The site considered here, on an RNA-binding S4 domain-containing protein from Thermodesulfobacteriota, sets a largely nonpolar helix beside loops rich in arginine and lysine. A binder must therefore accommodate both hydrocarbon and positive charge within a small area. All structures are modeled, and every binding outcome is a prediction drawn from them rather than a measurement.

Target sequence: MTEQAVRSAVIHTPFIELDKLLKRENLAATGGEAGLLIAAGLVRVNGEIERRKRRKLYPGDRVATGEKRLEVVTVLQE

Starting antibody Fv: VH: EVQLVESGGGLVQPGGSLRLSCAASGFTLSYANMHWVRQAPGKGLEWVASIVTFIGDTSYADSVKGRFTISADTSKNTAYLQMNSLRAEDTAVYYCARLGVDDDEDDDDYLIQKLYWGQGTLVTVSS VL: DIQMTQSPSSLSASVGDRVTITCRASQSDLYTLAWYQQKPGKAPKLLIYSGSKLESGVPSRFSGSRSGTDFTLTISSLQPEDFATYYCQQLYDPRLTFGQGTKVEIK

Here is the predicted structure of the unmutated complex.
């Protein structure tokens, strides 16, 4: 397909958990919606389906759901 | 109590159309993953289609892609399967199913997934 | 393509027998693997979810296990009500994939 911009998800901690990232980035409105996306196999981390709702995401990790693409970055990488 | 009630099955000629309904109660379709699964007489279970209602994501089995459309009307709490260009091989009992999701009490990293099934509606495609 | 190969396609057994049904998945995903029992004219009934967890109200003679990509349903002592067709199921990429089914018949 054509280029899909990978958007940065800036974190101020060493990591963020997958379900919290999905909520924070408005890919899910609630924890329940985030859980459903993960359970349905609609979320990939670094290209692989991720089943863990509490998967720790570090700077450099990439998250995809549908056509949305995110890369976790730290404030120290500016 | 979660309930799914399918309706709209019946006898239809090849090439015809039919719309199945899945009326849901005990949960809201606003935030749901819904599926249609069919079973031809004497045969196994075959997944047909799915929808994740709050993002509008739909998926279809290759055998029905381009002919069937899954949708949901959240105001009526009802999911639908629009079946066009029906063929004899589409003859089956059609089940509606909901993916239920909860936390896994034994492992807080993971989720429990269970399907809740309706009782099915028969579609017969015959001359 | 996600595929599940279930074996055997049928078996004959007596009350009290130990019965084993195997499902080989093209991809291993313990957390979405389920086993169902289905009797004629009825919707599938969940027995085992997440590979090995027993559904509420299902007798403890049913158990599920995994070795690599091979998943097994075991009935430790077959009862008259257990004669039915059994299916394995997984969910990948919001698709549901079912095994072909195993019919357990009375000998």
């Amino acid at each position: 397909m054509t280029e899909q911009a990978v958007r940065s998800a800036v974190i101020h901690t060493p990591f963020i958990e997958l379900d919290k990232l999905l909520k924070r980035e408005n890919l899910a409105a609630t924890g329940g919606e985030a859980g459903l996306l993960i359970a349905a196999g609609l979320v990939r981390v670094n290209g692989e389906i991720e089943r863990r709702k509490r998967r720790k995401l570090y700077p450099g990790d990439r998250v995809a759901t549908g056509e949305k693409r995110l890369e976790v970055v730290t404030v120290l990488q500016e | 109590e979660v309930q799914l009630v399918e309706s709209g099955g019946g006898l239809v000629q090849p090439g015809g159309s039919l719309r199945l309904s899945c009326a849901a109660s005990g949960f809201t379709l606003s935030y749901a993953n819904m599926h249609w699964v069919r079973q031809a007489p004497g045969k196994g279970l075959e997944w047909v289609a799915s929808i994740v209602t709050f993002i509008g994501d739909t998926s279809y089995a290759d055998s029905v892609k381009g002919r069937f459309t899954i949708s949901a009307d959240t105001s009526k709490n009802t999911a639908y399967l629009q079946m066009n260009s029906l063929r004899a091989e589409d003859t089956a009992v059609y089940y509606c199913a909901r993916l239920g999701v909860d936390d896994d009490e034994d492992d807080d990293d993971y989720l429990i997934q269970k399907l809740y099934w309706g009782q099915g509606t028969l579609v017969t495609v015959s001359s | 393509d996600i595929q599940m190969t279930q074996s055997p396609s049928s078996l004959s057994a007596s009350v009290g027998d130990r019965v084993t049904i195997t499902c080989r998945a093209s991809q291993s995903d313990l957390y979405t693997l389920a086993w169902y029992q289905q009797k004629p004219g009825k919707a599938p009934k969940l027995l085992i979810y997440s590979g090995s967890k027993l559904e509420s109200g299902v007798p403890s003679r049913f158990s599920g296990s995994r070795s690599g990509t091979d998943f097994t349903l075991t009935i430790s002592s077959l009862q008259p009500e257990d004669f039915a067709t059994y299916y394995c199921q997984q969910l990948y990429d919001p698709r549901l994939t079912f095994g072909q089914g195993t019919k357990v018949e009375i000998k």

Binder residues carry HC or LC, for heavy or light chain, and are numbered sequentially along each; unprefixed residues belong to the target. Each trial is compared with the incumbent, the best design so far, initially the starting Fv.

Following mutation of HC tyrosine 31 to aspartate, the modeled complex is about equally stable. The tyrosine, in CDR-H1, rests against Glu33, whereas aspartate only grazes Leu36. HC Leu99 also leaves Ala40, but HC Asn33 gains a hydrogen bond to the Leu36 backbone and HC Asp57 meets Leu42, perhaps in compensation.

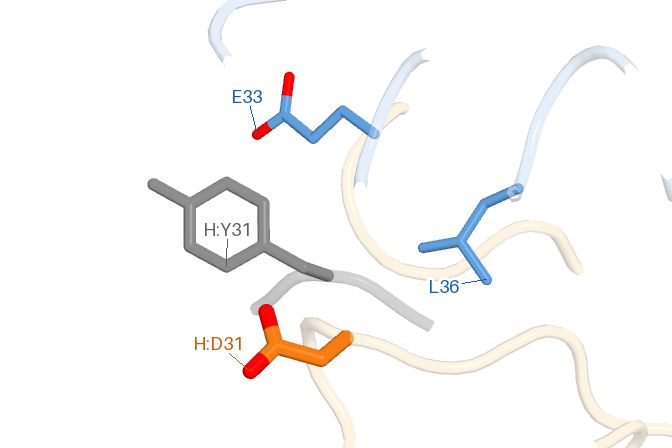
HC tyrosine 31 to aspartate near Glu33 and Leu36, with the old side chain gray, the new orange and target residues blue. The close-ups each come from a single predicted structure, whose polar contacts are dashed; some don't hold up in repeat predictions, and the text doesn't count them.

With HC leucine 99 changed to tyrosine, predicted affinity declines steeply. This CDR-H3 leucine lies against Ala40 of the helix, and the variant cannot be placed reliably on the target. The larger ring may not fit.

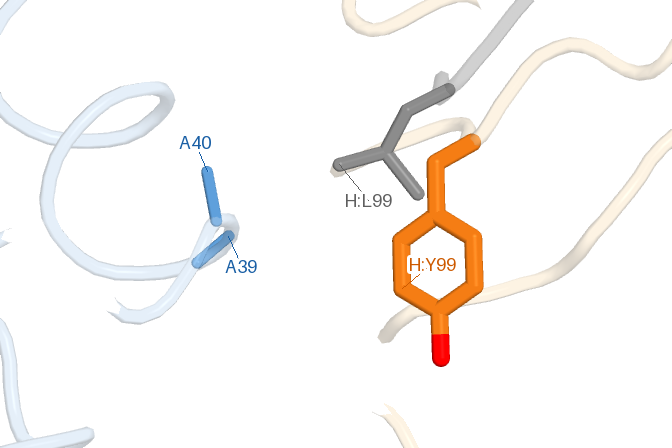
HC leucine 99 to tyrosine, with Ala39 and Ala40.

The LC proline 94 to leucine variant is predicted to engage the target about as strongly as the incumbent. Both residues touch Leu42 from CDR-L3, and leucine, whose backbone has the amide hydrogen that proline lacks, adds a main-chain hydrogen bond with Ala40. Nearby, HC Leu99 shifts from Ala40 to Ala39, HC Val52 loses Leu42, and LC Asp29 settles against Arg51.

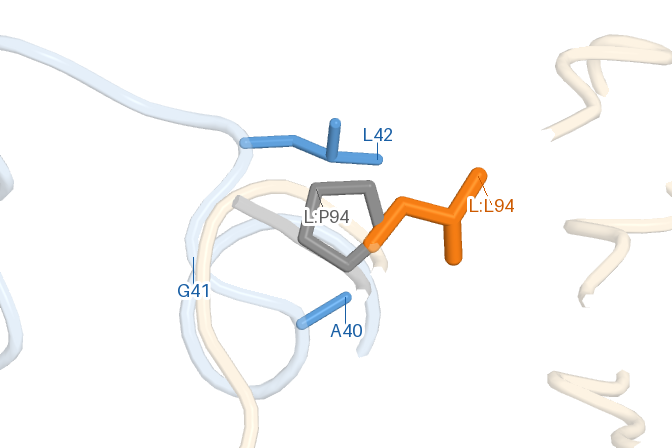
LC proline 94 to leucine, with Ala40, Gly41 and Leu42.

Given HC phenylalanine 54 to histidine, predicted binding drops sharply. The CDR-H2 phenylalanine covers Glu33, Leu36 and Leu37, while the histidine variant has no dependable binding geometry. A polar ring is probably a poor partner for these leucines.

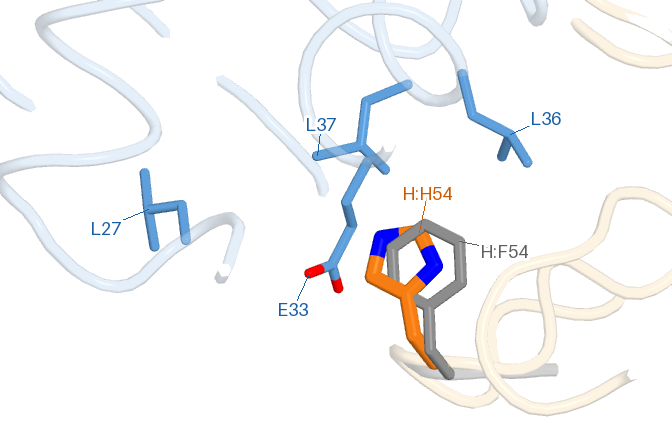
HC phenylalanine 54 to histidine, with Leu27, Glu33, Leu36 and Leu37.

After HC alanine 32 becomes leucine, the modeled complex is far less stable. The alanine only brushes Leu36, and the variant's placement is uncertain. So faint a contact explains little, although added bulk might distort CDR-H1.

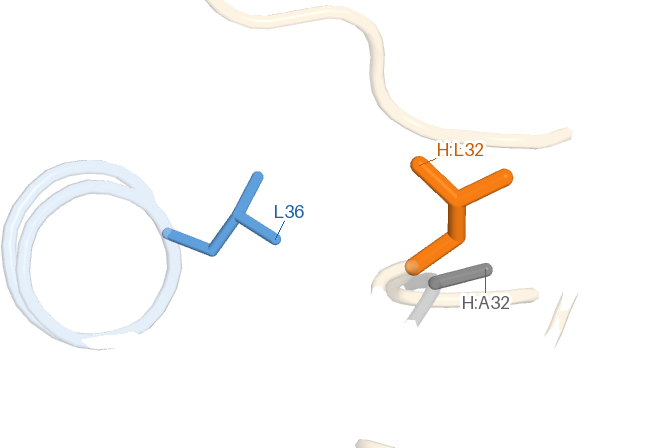
HC alanine 32 to leucine, with Leu36.

Changing HC tyrosine 110 to serine greatly lowers computed affinity. The CDR-H3 ring lies against Arg51 and Arg52; with serine, no trustworthy arrangement emerges. Aromatic rings pair well with arginine, offering a broad surface that serine presumably cannot replace.

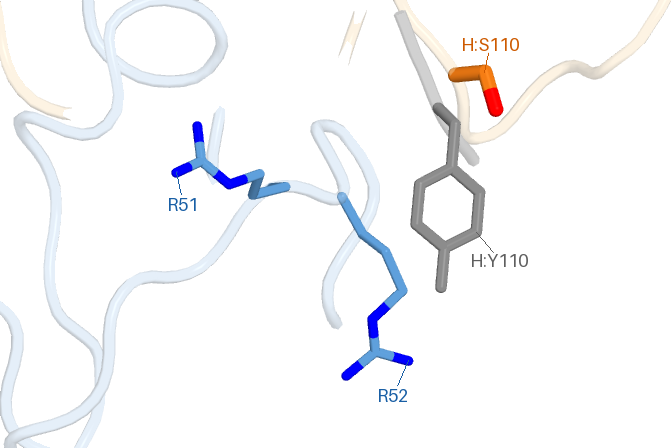
HC tyrosine 110 to serine, with Arg51 and Arg52.

The LC aspartate 93 to glutamine variant is expected to engage the target much less strongly. The aspartate forms a salt bridge from CDR-L3 to Arg44, which a neutral amide cannot reproduce. The variant's position is unresolved, but the missing charge is a likely cause.

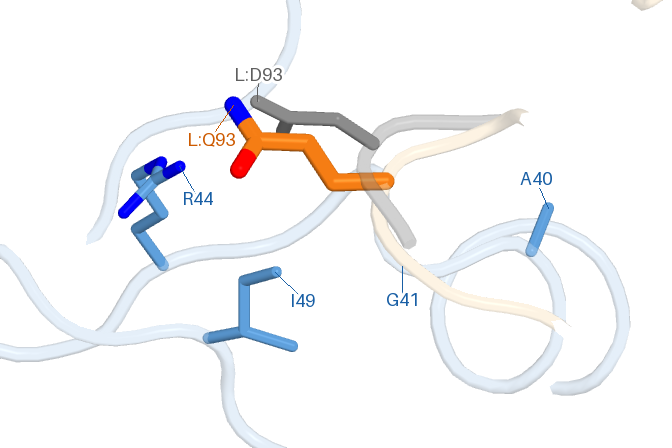
LC aspartate 93 to glutamine, with Ala40, Gly41, Arg44 and Ile49.

With LC tyrosine 92 mutated to glutamine, predicted binding falls steeply. This CDR-L3 tyrosine makes only marginal contact with Arg51, and the variant yields no reliable model. The contacts do not account for so large a loss.

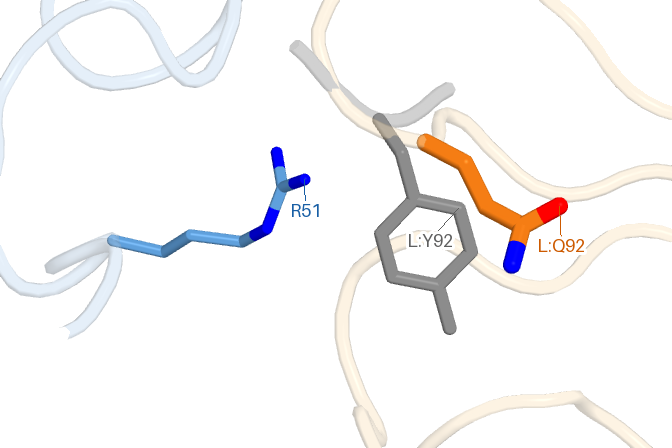
LC tyrosine 92 to glutamine, with Arg51.

Following HC glutamate 105 to serine, the computed stability of the complex is essentially unchanged. Neither side chain touches the target consistently from this part of CDR-H3, suggesting that an acid contributes little without a partner.

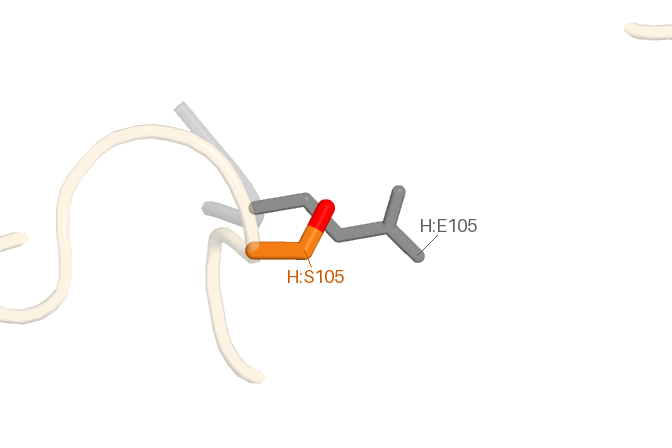
HC glutamate 105 to serine, with no target residue near enough to draw.

Mutating LC proline 94 to alanine improves predicted affinity, and this variant becomes the incumbent. Alanine keeps the Leu42 contact and adds the main-chain hydrogen bond with Ala40. HC Asp108 gains a salt bridge to Arg54, while HC Val52 releases Leu42 and HC Gln113 releases Ala39. Since leucine makes the same hydrogen bond without benefit, the advantage may depend on forming it with a small side chain.

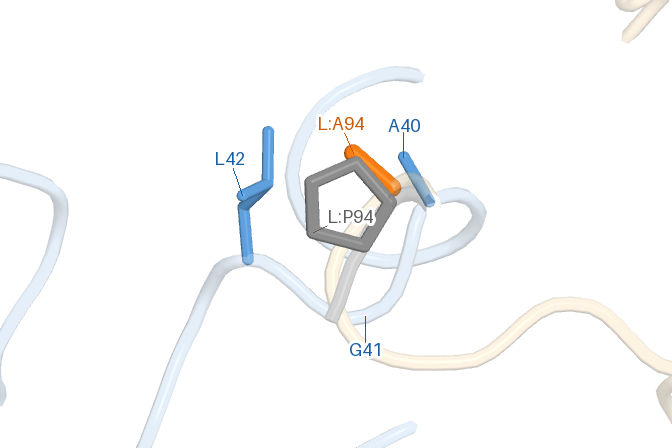
LC proline 94 to alanine, with Ala40, Gly41 and Leu42.

The HC aspartate 109 to tyrosine variant is predicted to engage the target less strongly than the new incumbent. Tyrosine preserves this CDR-H3 position's contact with Arg52 and its main-chain hydrogen bond with Lys53. It also reaches Arg54, and HC Gln113 regains Ala39, so the contacts leave the decline unexplained.

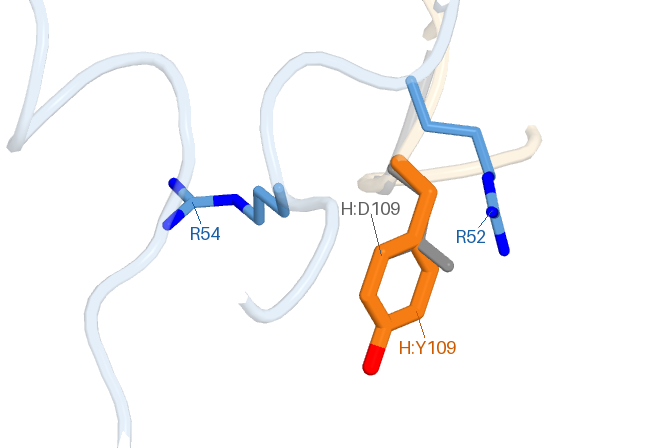
HC aspartate 109 to tyrosine, with Arg52 and Arg54.

Given LC tyrosine 92 to arginine, predicted binding rises, and the mutation joins LC Ala94 in the incumbent. The tyrosine by now rests on Ile49, a contact that arginine retains, and HC Leu99 and HC Gln113 both gain Ala39. The new charge sits close to Arg44 and Arg51, where repulsion would be expected. Arginine's long side chain may support packing that the shorter glutamine cannot, although the two are tested in different backgrounds.

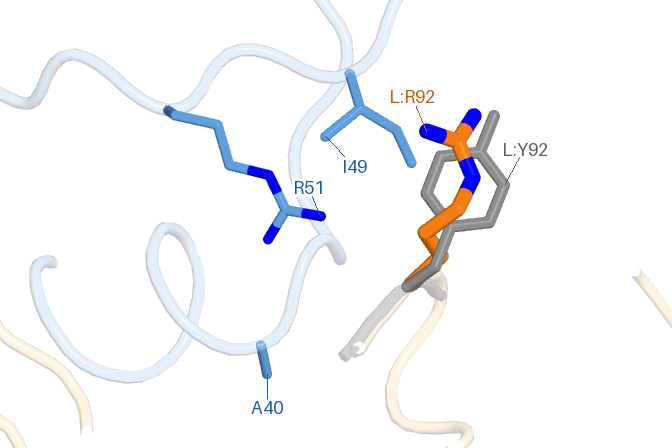
LC tyrosine 92 to arginine, with Ala40, Ile49 and Arg51.

After HC phenylalanine 54 becomes asparagine, the modeled complex is less stable. Asparagine gives up Leu36 and Leu37 and scarcely reaches Glu33, though HC Tyr31 gains Leu36. Together with the histidine result, this suggests that the helix favors a large nonpolar group here.

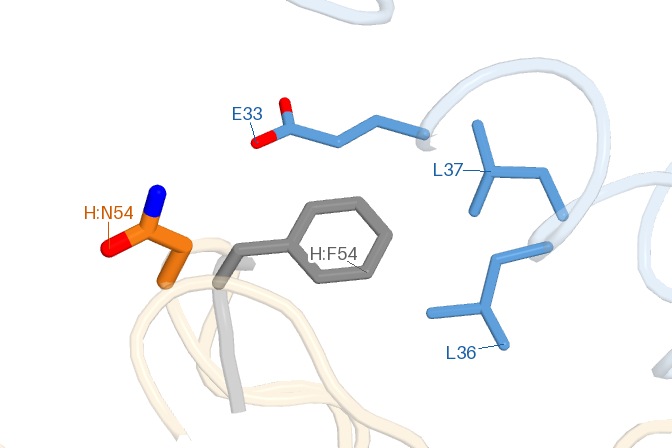
HC phenylalanine 54 to asparagine, with Glu33, Leu36 and Leu37.

Changing HC aspartate 109 to asparagine leaves computed affinity on par with the incumbent, which stands. The Arg52 contact disappears, but the main-chain hydrogen bond with Lys53 persists. Negative charge thus seems dispensable at this position.

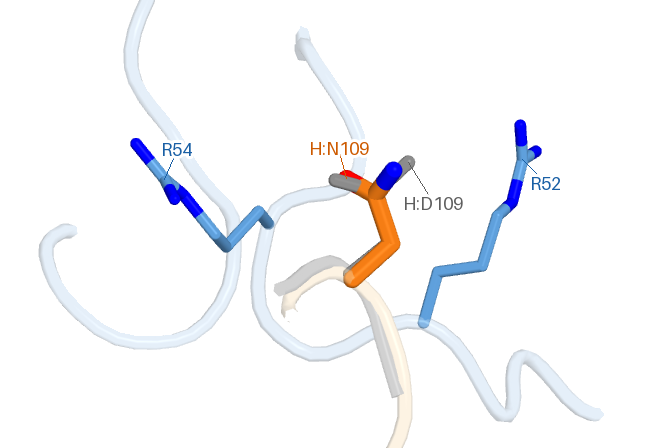
HC aspartate 109 to asparagine, with Arg52 and Arg54.

The LC leucine 91 to aspartate variant is expected to engage the target far less strongly. This CDR-L3 residue keeps its backbone hydrogen bond to Arg51 and adds a salt bridge there, but loses Ala40, while HC Leu99 loses Ala39. The ion pair probably cannot repay the lost nonpolar contact and the cost of stripping water from a carboxylate.

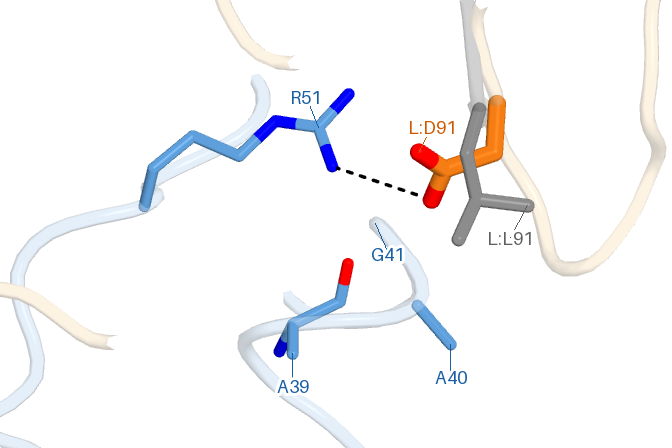
LC leucine 91 to aspartate, with Ala39, Ala40, Gly41 and Arg51.

With HC asparagine 33 replaced by leucine, predicted binding stays about level, and the incumbent is retained. Either CDR-H1 side chain rests on Leu36, but in the variant HC Leu99 loses Ala39 and Ala40. That loss may cancel any benefit of a more hydrophobic partner for Leu36.

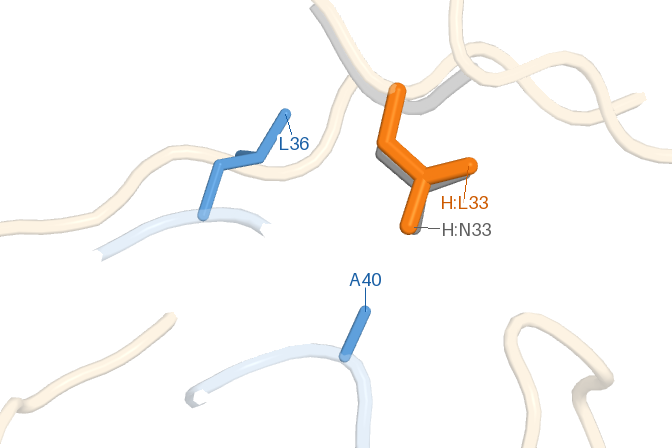
HC asparagine 33 to leucine, with Leu36 and Ala40.

Following HC aspartate 109 to proline, the modeled complex is much less stable. Proline still touches Arg52, but the main-chain hydrogen bond with Lys53 is gone, consistent with its missing amide hydrogen. Tyrosine and asparagine both keep that bond and fare better against their incumbents, which points to the backbone as this position's main contribution.

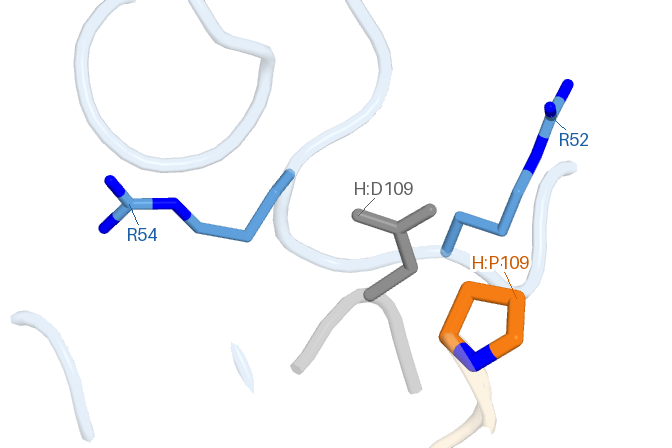
HC aspartate 109 to proline, with Arg52 and Arg54.

The best design overall combines LC proline 94 to alanine with LC tyrosine 92 to arginine. It is predicted to bind far better than the starting Fv, although confidence in its interface is only moderate.

Final sequence: VH: EVQLVESGGGLVQPGGSLRLSCAASGFTLSYANMHWVRQAPGKGLEWVASIVTFIGDTSYADSVKGRFTISADTSKNTAYLQMNSLRAEDTAVYYCARLGVDDDEDDDDYLIQKLYWGQGTLVTVSS VL: DIQMTQSPSSLSASVGDRVTITCRASQSDLYTLAWYQQKPGKAPKLLIYSGSKLESGVPSRFSGSRSGTDFTLTISSLQPEDFATYYCQQLRDARLTFGQGTKVEIK

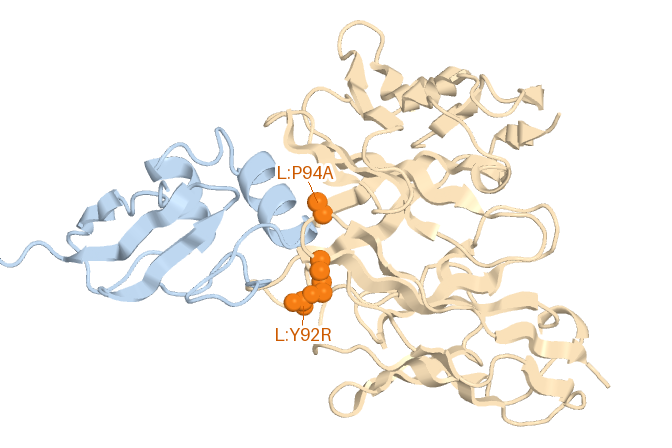
The final complex, with the target pale blue, the binder pale orange and side chains that differ from the start as orange spheres.

The predictions favor nonpolar cover for this target's helix: a hydrophobic ring at HC Phe54 over Leu36 and Leu37, and aliphatic side chains at HC Leu99 and LC Leu91 against Ala39 and Ala40. On the basic loops they favor an aromatic at HC Tyr110 beside Arg51 and Arg52, and an acid at LC Asp93 facing Arg44. The salt bridges from HC Asp103 to Lys53 and LC Asp29 to Arg51 persist but are untested. Main-chain hydrogen bonds also appear important, with aspartate or asparagine at HC 109 pairing with Lys53 and a small alanine at LC 94 pairing with Ala40. Beside Ile49, arginine is preferred at LC 92 despite the neighboring positive charge.

The models disfavor polar replacements for HC Phe54, added bulk at HC 32, 99 or 109, glutamine at LC 92 or 93, and proline where the backbone can donate a hydrogen bond. Even on this basic surface, they argue against trading nonpolar contact at LC 91 for another salt bridge.